Biochemist: How does a nanobody grip a mostly helical surface where leucines, valine and methionine lie among charged and polar side chains? That is the problem posed by the phage anti-repressor protein AntB.

The target sequence is: MDILDREAEKSAIPPQPHIQPQFTAEDIILLCYVQLWMEKAQQLSKQLYPVMRELNSDYYGKLFDLAYETRHITNRTRDTLLREAAKLDPANYTVHRARSMLAQLRARQFEF

The starting nanobody is: EVQLVESGGGLVRAGGSLRLSCAASLRTGSFTIAIMGWFRQDPGKEREFVAAIFWQDGKTSYPDSVKGRFTISKDNARNAVYLQMNNLKPEDTAVYYCAVIIVDFSLVAVKRYWGQGTQVTVSS

Structure prediction before any mutation:
Amino acid sequence: MDILDREAEKSAIPPQPHIQPQFTAEDIILLCYVQLWMEKAQQLSKQLYPVMRELNSDYYGKLFDLAYETRHITNRTRDTLLREAAKLDPANYTVHRARSMLAQLRARQFEF
Amino acid sequence: EVQLVESGGGLVRAGGSLRLSCAASLRTGSFTIAIMGWFRQDPGKEREFVAAIFWQDGKTSYPDSVKGRFTISKDNARNAVYLQMNNLKPEDTAVYYCAVIIVDFSLVAVKRYWGQGTQVTVSS
């Protein structure tokens, strides 16, 4: 094994063990709140970017990106978070208090 | 529910100055942003953007056609904006409209309100 192979071997990233994180009910609910606020921000950006274009604002590009470039990600995270929230115990205090937010998240369908 | 009152239009000779005023009944909540500005319109043409100011941070924007000649400013105490128009030219003749754009994060909505307009006439 020559010196280049040793340096390549030393720099190679070893395989990482497969780890599945454990989230509490509180963690999942917090992420659901973040998801809902992100979806609201995207909808507002969709309404606002044409206004910023009209006003010659350099915010146009950032708002366009927020409205459209991130939508495929938030569609997937919404599905994942609603699935995980459905596994939670409805009698849990944090879950019960969040029931209105979860209903908003389930009902919200944004078309782009 | 946003009421806009414009004033300051009139007749002026080329090279002169005018100052337009617009008072707004702004009621902003925790999750709202206001942008105030001016548009102008000749009969039979589309409205043209003239100036805007972001209410919260005072950032301004102008098209090239007026940049360096027109200045927008605000007065927080009076909920008012002003358009100082210098070195006026006959092509600046138009009806000038005050506009308010309300961004409401709680309602997830952008709303636009218009004043009734004030005539500016620049004679040669």

Structural biologist: It has to bury the greasy groups while satisfying their polar neighbours. Every structure and binding outcome here is computed, not measured. Numbering is sequential along each chain, without an antibody scheme.

In the starting model, the binder's Ile35, Phe49 and Ala52 surround target Leu55, while its CDR3 loop lies along target Lys40 to Glu54. Each candidate is compared with the parent sequence, the best design so far.

Biochemist: If the binder's Ala52→Leu + Phe105→Trp variant were built, would it beat the parent sequence?

Structural biologist: Probably not; it is predicted to fall short. Ala52 in CDR2 rests against target Leu55, and Phe105 in CDR3 against target Leu44. Both grow, so crowding is plausible, but the candidate has no reliable pose to show it.

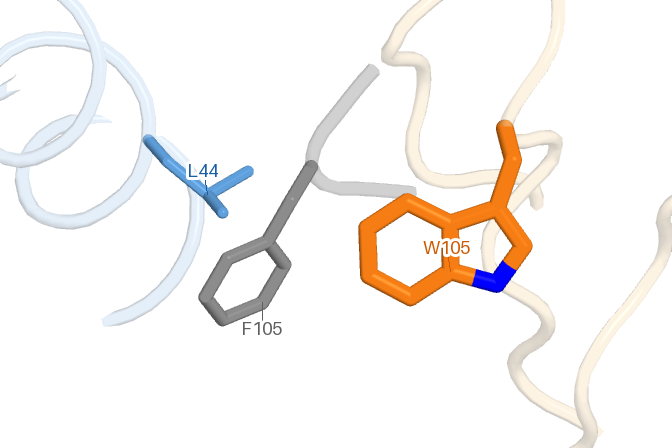
Phe105→Trp near target Leu44, overlaid on the parent's pose, with the old side chain gray, the new orange and the target blue. The close-ups each come from a single predicted structure, whose polar contacts are dashed; only those that persist from model to model count as bonds in the text.

Biochemist: Would Phe54→Asp + Arg112→Phe be expected to raise or lower binding?

Structural biologist: Most likely lower it sharply. Phe54 in CDR2 covers target Met52 and Tyr59, and Arg112 in CDR3 forms a salt bridge with target Glu54. No dependable pose emerges, perhaps because one substitution brings charge to a greasy patch and the other removes a charge partner.

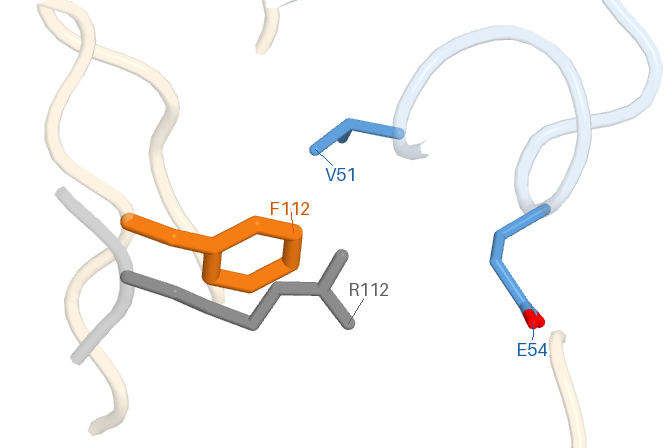
Arg112→Phe beside target Val51 and Glu54.

Biochemist: How does Phe54→Leu + Ile102→Val compare with the parent sequence?

Structural biologist: It probably outperforms it, and both substitutions carry forward. Leu54 keeps the hydrophobic contacts with target Met52 and Tyr59, while CDR3 position 102 has no persistent contact either way. Binder Ile35 now reaches target Met52 and binder Asp57 hydrogen-bonds to target Tyr59, although binder Val103 leaves target Leu48. A smaller side chain may let neighbours settle, but neither substitution is isolated.

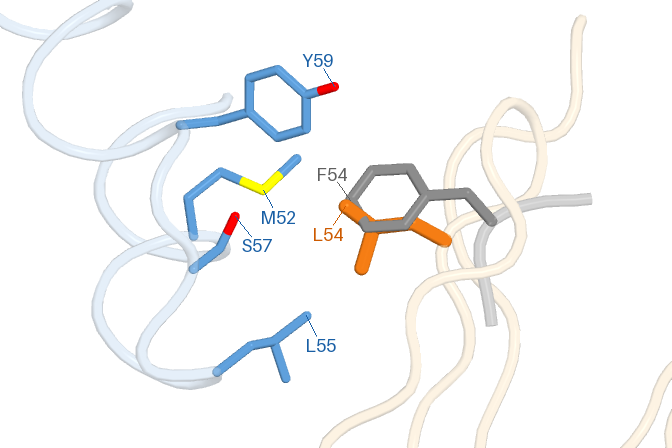
Phe54→Leu among target Met52, Leu55, Ser57 and Tyr59.

Biochemist: Is Ile35→Leu + Ala52→Phe bad news for binding?

Structural biologist: Yes, predicted binding suffers. Both positions still touch target Leu55, but Leu35 in CDR1, branched differently from isoleucine, loses target Met52. The large ring at 52 finds no additional partner.

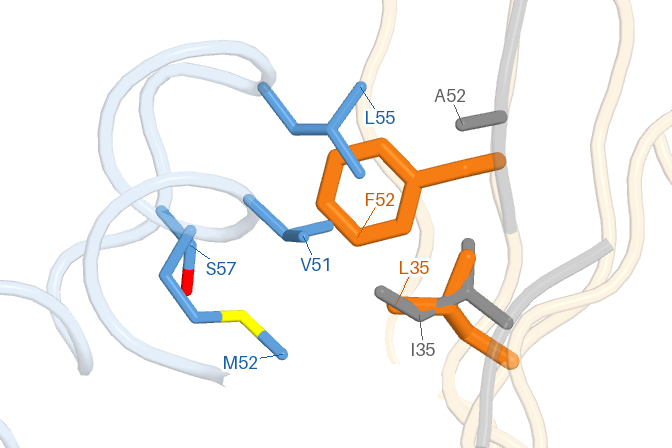
Ile35→Leu + Ala52→Phe near target Val51, Met52 and Leu55.

Biochemist: Does Leu54→Gln + Arg112→Lys affect binding?

Structural biologist: It seems to: modelled binding weakens. Gln54 retains target Tyr59 and hydrogen-bonds to target Ser57, but gives up target Met52. Lys112 stays positive yet only grazes target Glu54, suggesting that arginine's reach and broad guanidinium group matter.

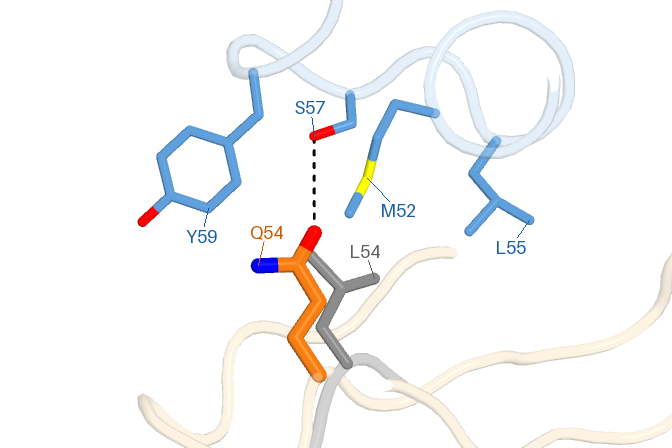
Leu54→Gln among target Met52, Ser57 and Tyr59.

Biochemist: Would Val108→Met + Val110→Asp bind better than the parent sequence?

Structural biologist: Probably not; it is predicted to fall far short. In CDR3, Val108 nestles among target Lys40, Gln43, Leu44 and Phe110, and Val110 lies on target Gln47 and Leu48. Both backbones hydrogen-bond to that glutamine. The candidate finds no convincing pose; burying aspartate beside leucine could be costly.

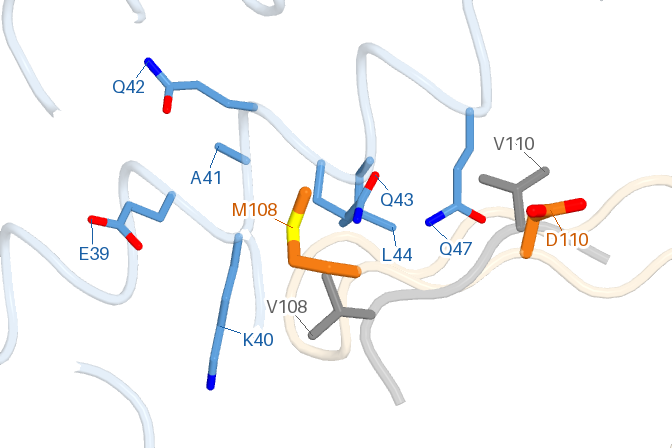
Val108→Met + Val110→Asp overlaid on the parent's pose, near target Lys40, Gln43, Leu44 and Gln47.

Biochemist: Should Ile101→Val + Val108→Leu raise or lower binding?

Structural biologist: Lower it, most likely. Ile101 in CDR3 leans on target Val51, whereas the shorter valine merely brushes that residue and target Leu48. Leu108 keeps its backbone hydrogen bond and target Lys40 and Leu44, but trades target Gln43 and Phe110 for target Phe112. Leucine's shape may suit this spot less well.

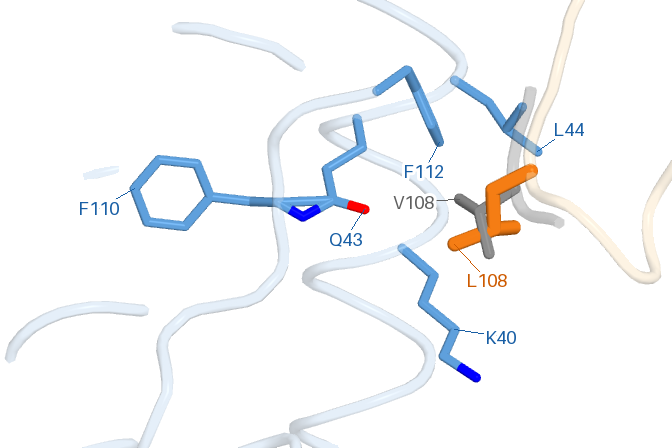
Val108→Leu among target Lys40, Gln43, Leu44, Phe110 and Phe112.

Biochemist: How would you rate Leu54→Tyr + Ile101→Leu?

Structural biologist: It probably underperforms the parent sequence by a wide margin. Tyr54 exchanges packing against target Met52 and Tyr59 for a hydrogen bond to target Ser57, apparently a poor bargain. Leu101 still meets target Val51. Elsewhere, binder Phe39, Asp57 and Val103 lose target Glu54, Tyr59 and Leu44, respectively.

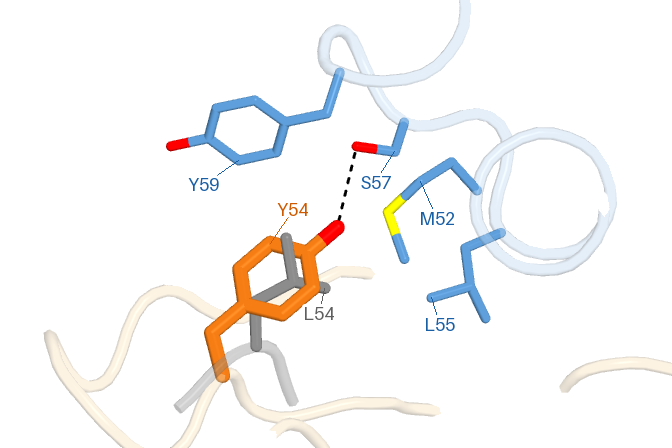
Leu54→Tyr near target Met52, Ser57 and Tyr59.

Biochemist: Does Leu54→Phe + Ala109→Gly hurt?

Structural biologist: Yes, predicted binding suffers badly. Phe54 keeps target Met52 and Tyr59, and Gly109, like alanine, only skims target Leu44 and Gln47. However, binder Ile35 loses target Met52 and binder Val103 loses target Leu44. Glycine might loosen CDR3, though its share of the effect is unknown.

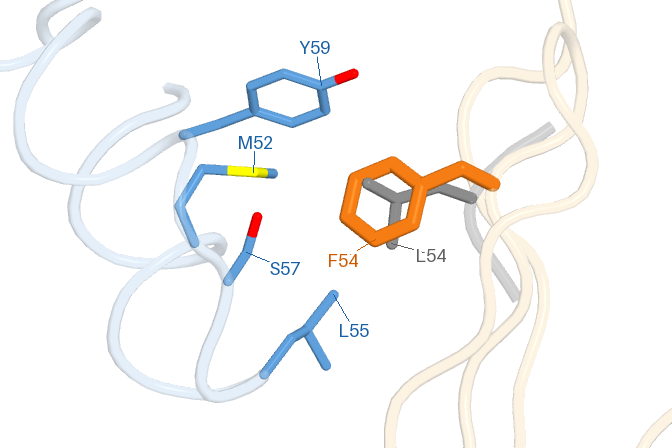
Leu54→Phe near target Met52, Leu55 and Tyr59.

Biochemist: Does Ala52→Leu + Ala109→Leu make a difference?

Structural biologist: It seems to: computed binding weakens greatly. Ala52 contacts target Leu55, while Ala109 lies at the fringe of target Leu44 and Gln47. Either space may be too tight for leucine, but without a trustworthy pose that remains a guess.

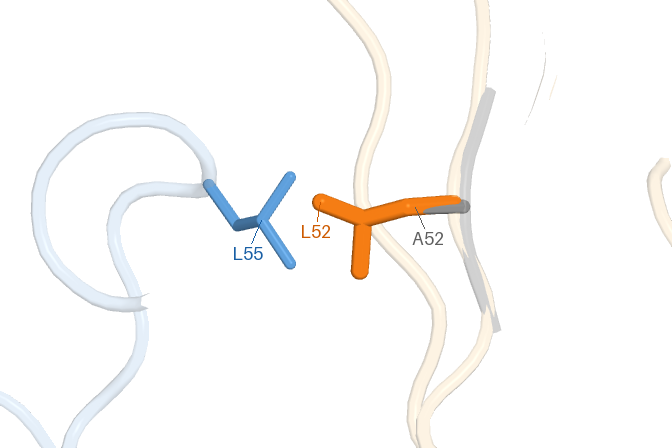
Ala52→Leu beside target Leu55, overlaid on the parent's pose.

Biochemist: If built, would Ala52→Pro + Asp57→Tyr beat the parent sequence?

Structural biologist: Probably not; it is expected to trail far behind, with no clear pose. Proline could distort the strand facing target Leu55, while tyrosine replaces the CDR2 carboxylate that hydrogen-bonds to target Tyr59.

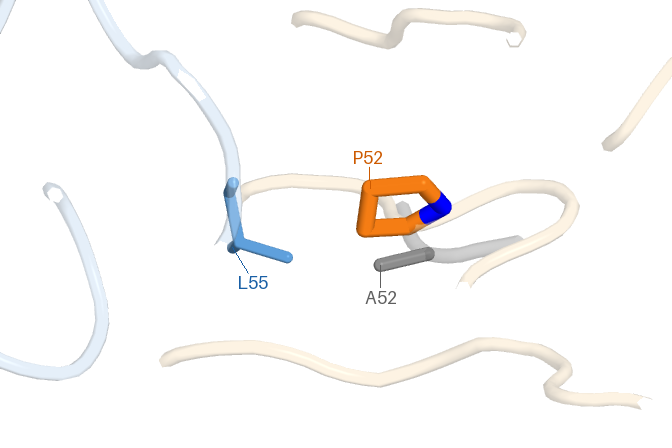
Ala52→Pro beside target Leu55.

Biochemist: Which way would Ile35→Leu + Ser61→Arg move binding?

Structural biologist: Neither; it would likely stay about the same, so the parent sequence stands. Leu35 again keeps target Leu55 but loses Met52. Arg61 in CDR2 replaces serine's hydrogen bond to the target Leu55 backbone with packing against that leucine and target Ser57. This may offset the losses, which include binder Phe39's contact with target Glu54.

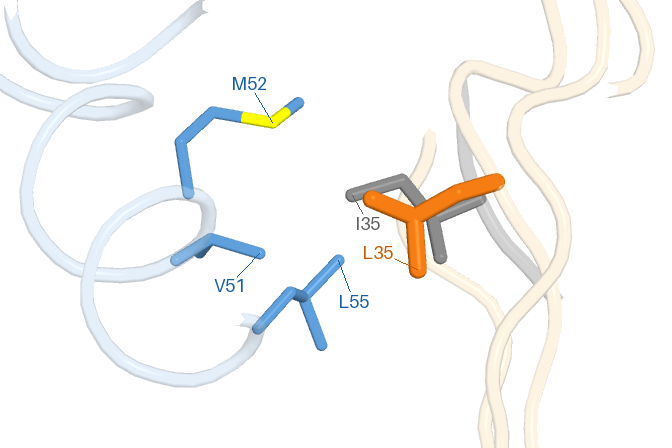
Ile35→Leu near target Val51, Met52 and Leu55.

Biochemist: How does Asp57→Ser + Arg112→Leu fare?

Structural biologist: It probably does far worse than the parent sequence, and its placement is uncertain. Serine may be too short to reach target Tyr59 as aspartate does, and leucine cannot form arginine's salt bridge with target Glu54.

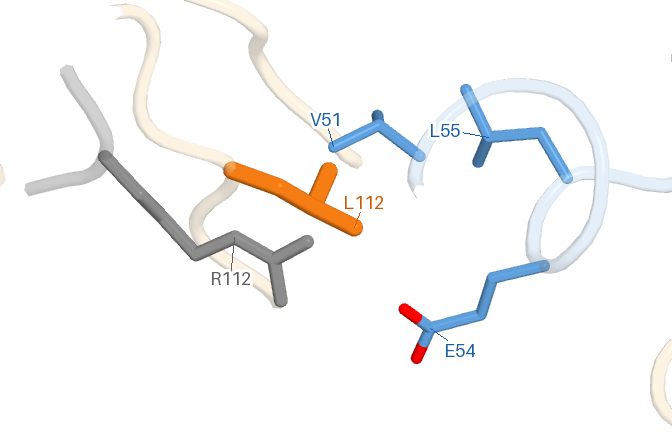
Arg112→Leu near target Val51, Glu54 and Leu55.

Biochemist: Is Asp57→Phe + Ser61→Leu bad for binding?

Structural biologist: Yes, predicted binding drops steeply, and no pose is well supported. Neither new side chain can hydrogen-bond, whereas the old ones engage target Tyr59 and the target Leu55 backbone. Extra greasiness seems no substitute here.

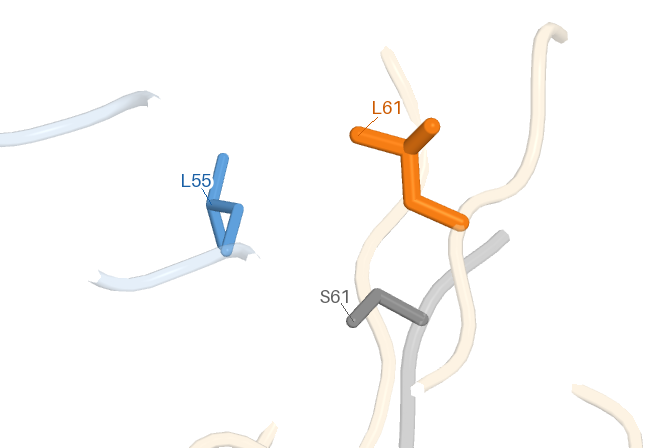
Ser61→Leu beside target Leu55.

Biochemist: Does Ala52→Val + Val108→Ile affect binding?

Structural biologist: It seems to: modelled binding improves, making this the parent sequence. Val52 stays on target Leu55. Ile108 retains target Lys40, Gln43, Leu44 and Phe110, plus the backbone bond to target Gln47. Binder Phe49 picks up target Asn56, while binder Phe39 and Ile101 release target Glu54 and Val51. Modest, beta-branched growth may fill space better, though the credit cannot be divided.

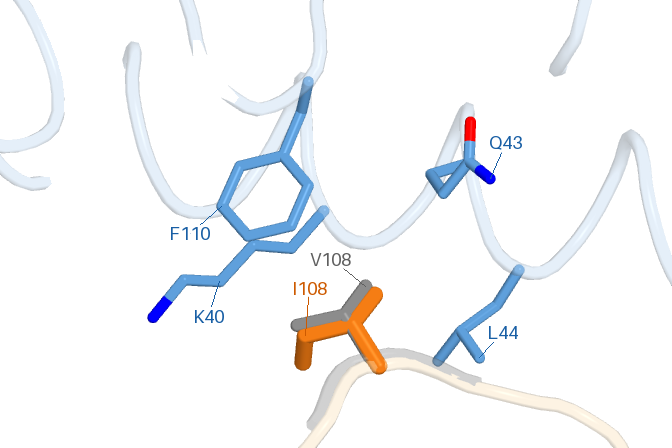
Val108→Ile among target Lys40, Gln43, Leu44 and Phe110.

Biochemist: Would an Ala34→Ile + Leu54→Phe variant beat that parent sequence?

Structural biologist: Most likely, yes, and both substitutions are kept. Ala34 in CDR1 has no lasting contact, but isoleucine reaches target Leu48, adding hydrophobic packing. Phe54 holds target Met52 and touches target Ser57 instead of Tyr59. Since Leu54→Phe also appears in a much poorer candidate, its value may depend on its surroundings, or Ile34 may supply the gain.

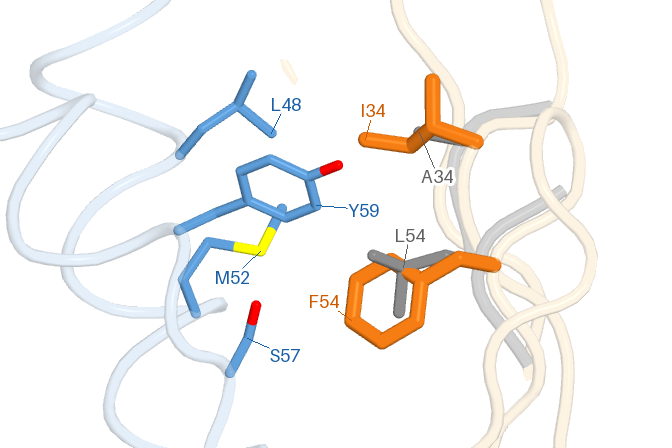
Ala34→Ile + Leu54→Phe near target Leu48, Met52, Ser57 and Tyr59.

Biochemist: Would Val52→Phe + Val110→Leu be expected to raise or lower binding?

Structural biologist: Lower it greatly, most likely. Phe52 still meets target Leu55, and Leu110 keeps target Gln47 and Leu48, backbone bond included. Binder Phe39 and Ile101 even regain target Glu54 and Val51. The contacts do not explain this result.

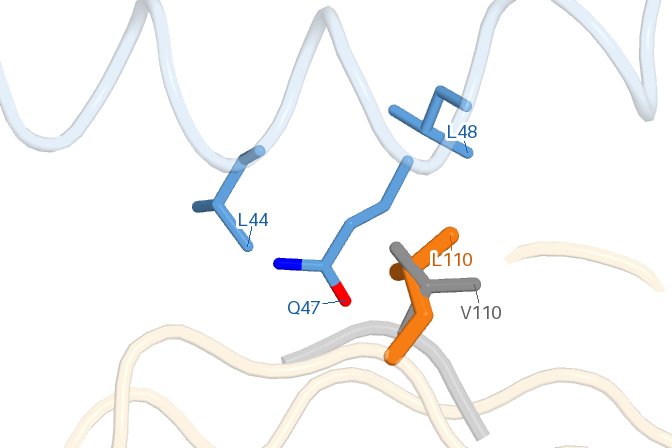
Val110→Leu near target Leu44, Gln47 and Leu48.

Biochemist: How does Phe54→Trp + Val110→His compare?

Structural biologist: It probably falls far below the parent sequence, and yields no credible pose. Tryptophan may overfill the space by target Met52 and Ser57, while histidine puts a polar ring where valine meets target Gln47 and Leu48.

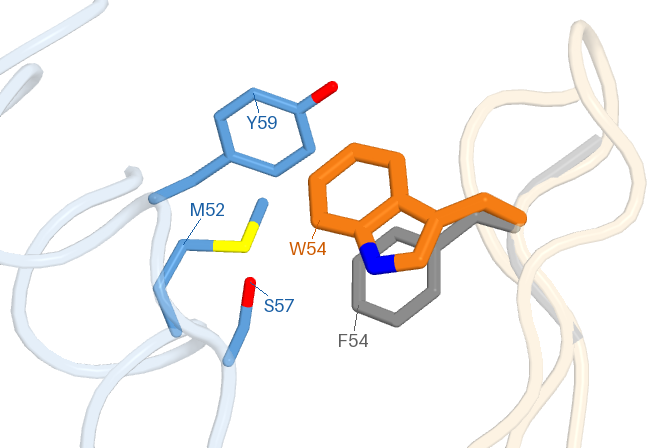
Phe54→Trp overlaid on the parent's pose, near target Met52, Ser57 and Tyr59.

Biochemist: Which design is best overall?

Structural biologist: The one with Ala34→Ile + Ala52→Val + Ile102→Val + Val108→Ile, and phenylalanine restored at 54. It is predicted to bind far better than the start, with moderate confidence in the interface.

Its sequence is: EVQLVESGGGLVRAGGSLRLSCAASLRTGSFTIIIMGWFRQDPGKEREFVAVIFWQDGKTSYPDSVKGRFTISKDNARNAVYLQMNNLKPEDTAVYYCAVIVVDFSLIAVKRYWGQGTQVTVSS

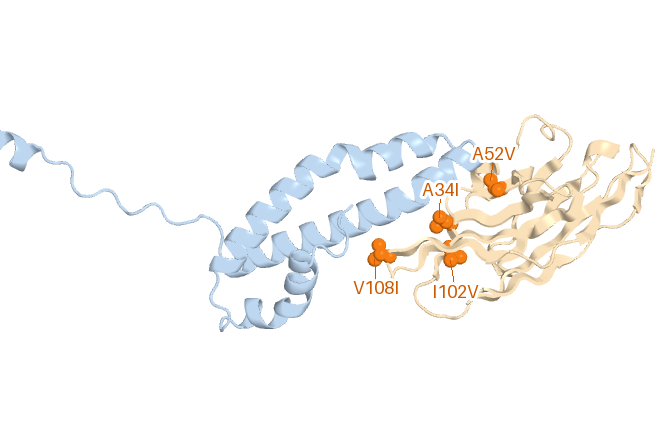
The final complex, target pale blue and binder pale orange, with side chains that differ from the start as orange spheres.

Biochemist: So what does this target want from a binder?

Structural biologist: The predictions favor closely fitted hydrophobic side chains, although paired substitutions make each preference an inference. On the binder, Ile34 covers target Leu48, Ile35 spans target Met52 and Leu55, and Phe49 and Val52 help enclose that leucine. Position 54 suits leucine or phenylalanine against target Met52. In CDR3, Val103, Phe105 and Ile108 gather on target Leu44, while beta-branched residues at 108 and 110 offer backbone hydrogen bonds to target Gln47.

They also favor keeping binder Arg112 paired with target Glu54, and binder Asp57 with target Tyr59. Binder Ser61 bonds to the target Leu55 backbone, though arginine appears tolerable there. Avoid leucine, phenylalanine or proline at binder position 52, polar or oversized groups at 54, and departures from Ala109 or Val110. Small gains in hydrophobic bulk that preserve the polar pairings look most promising.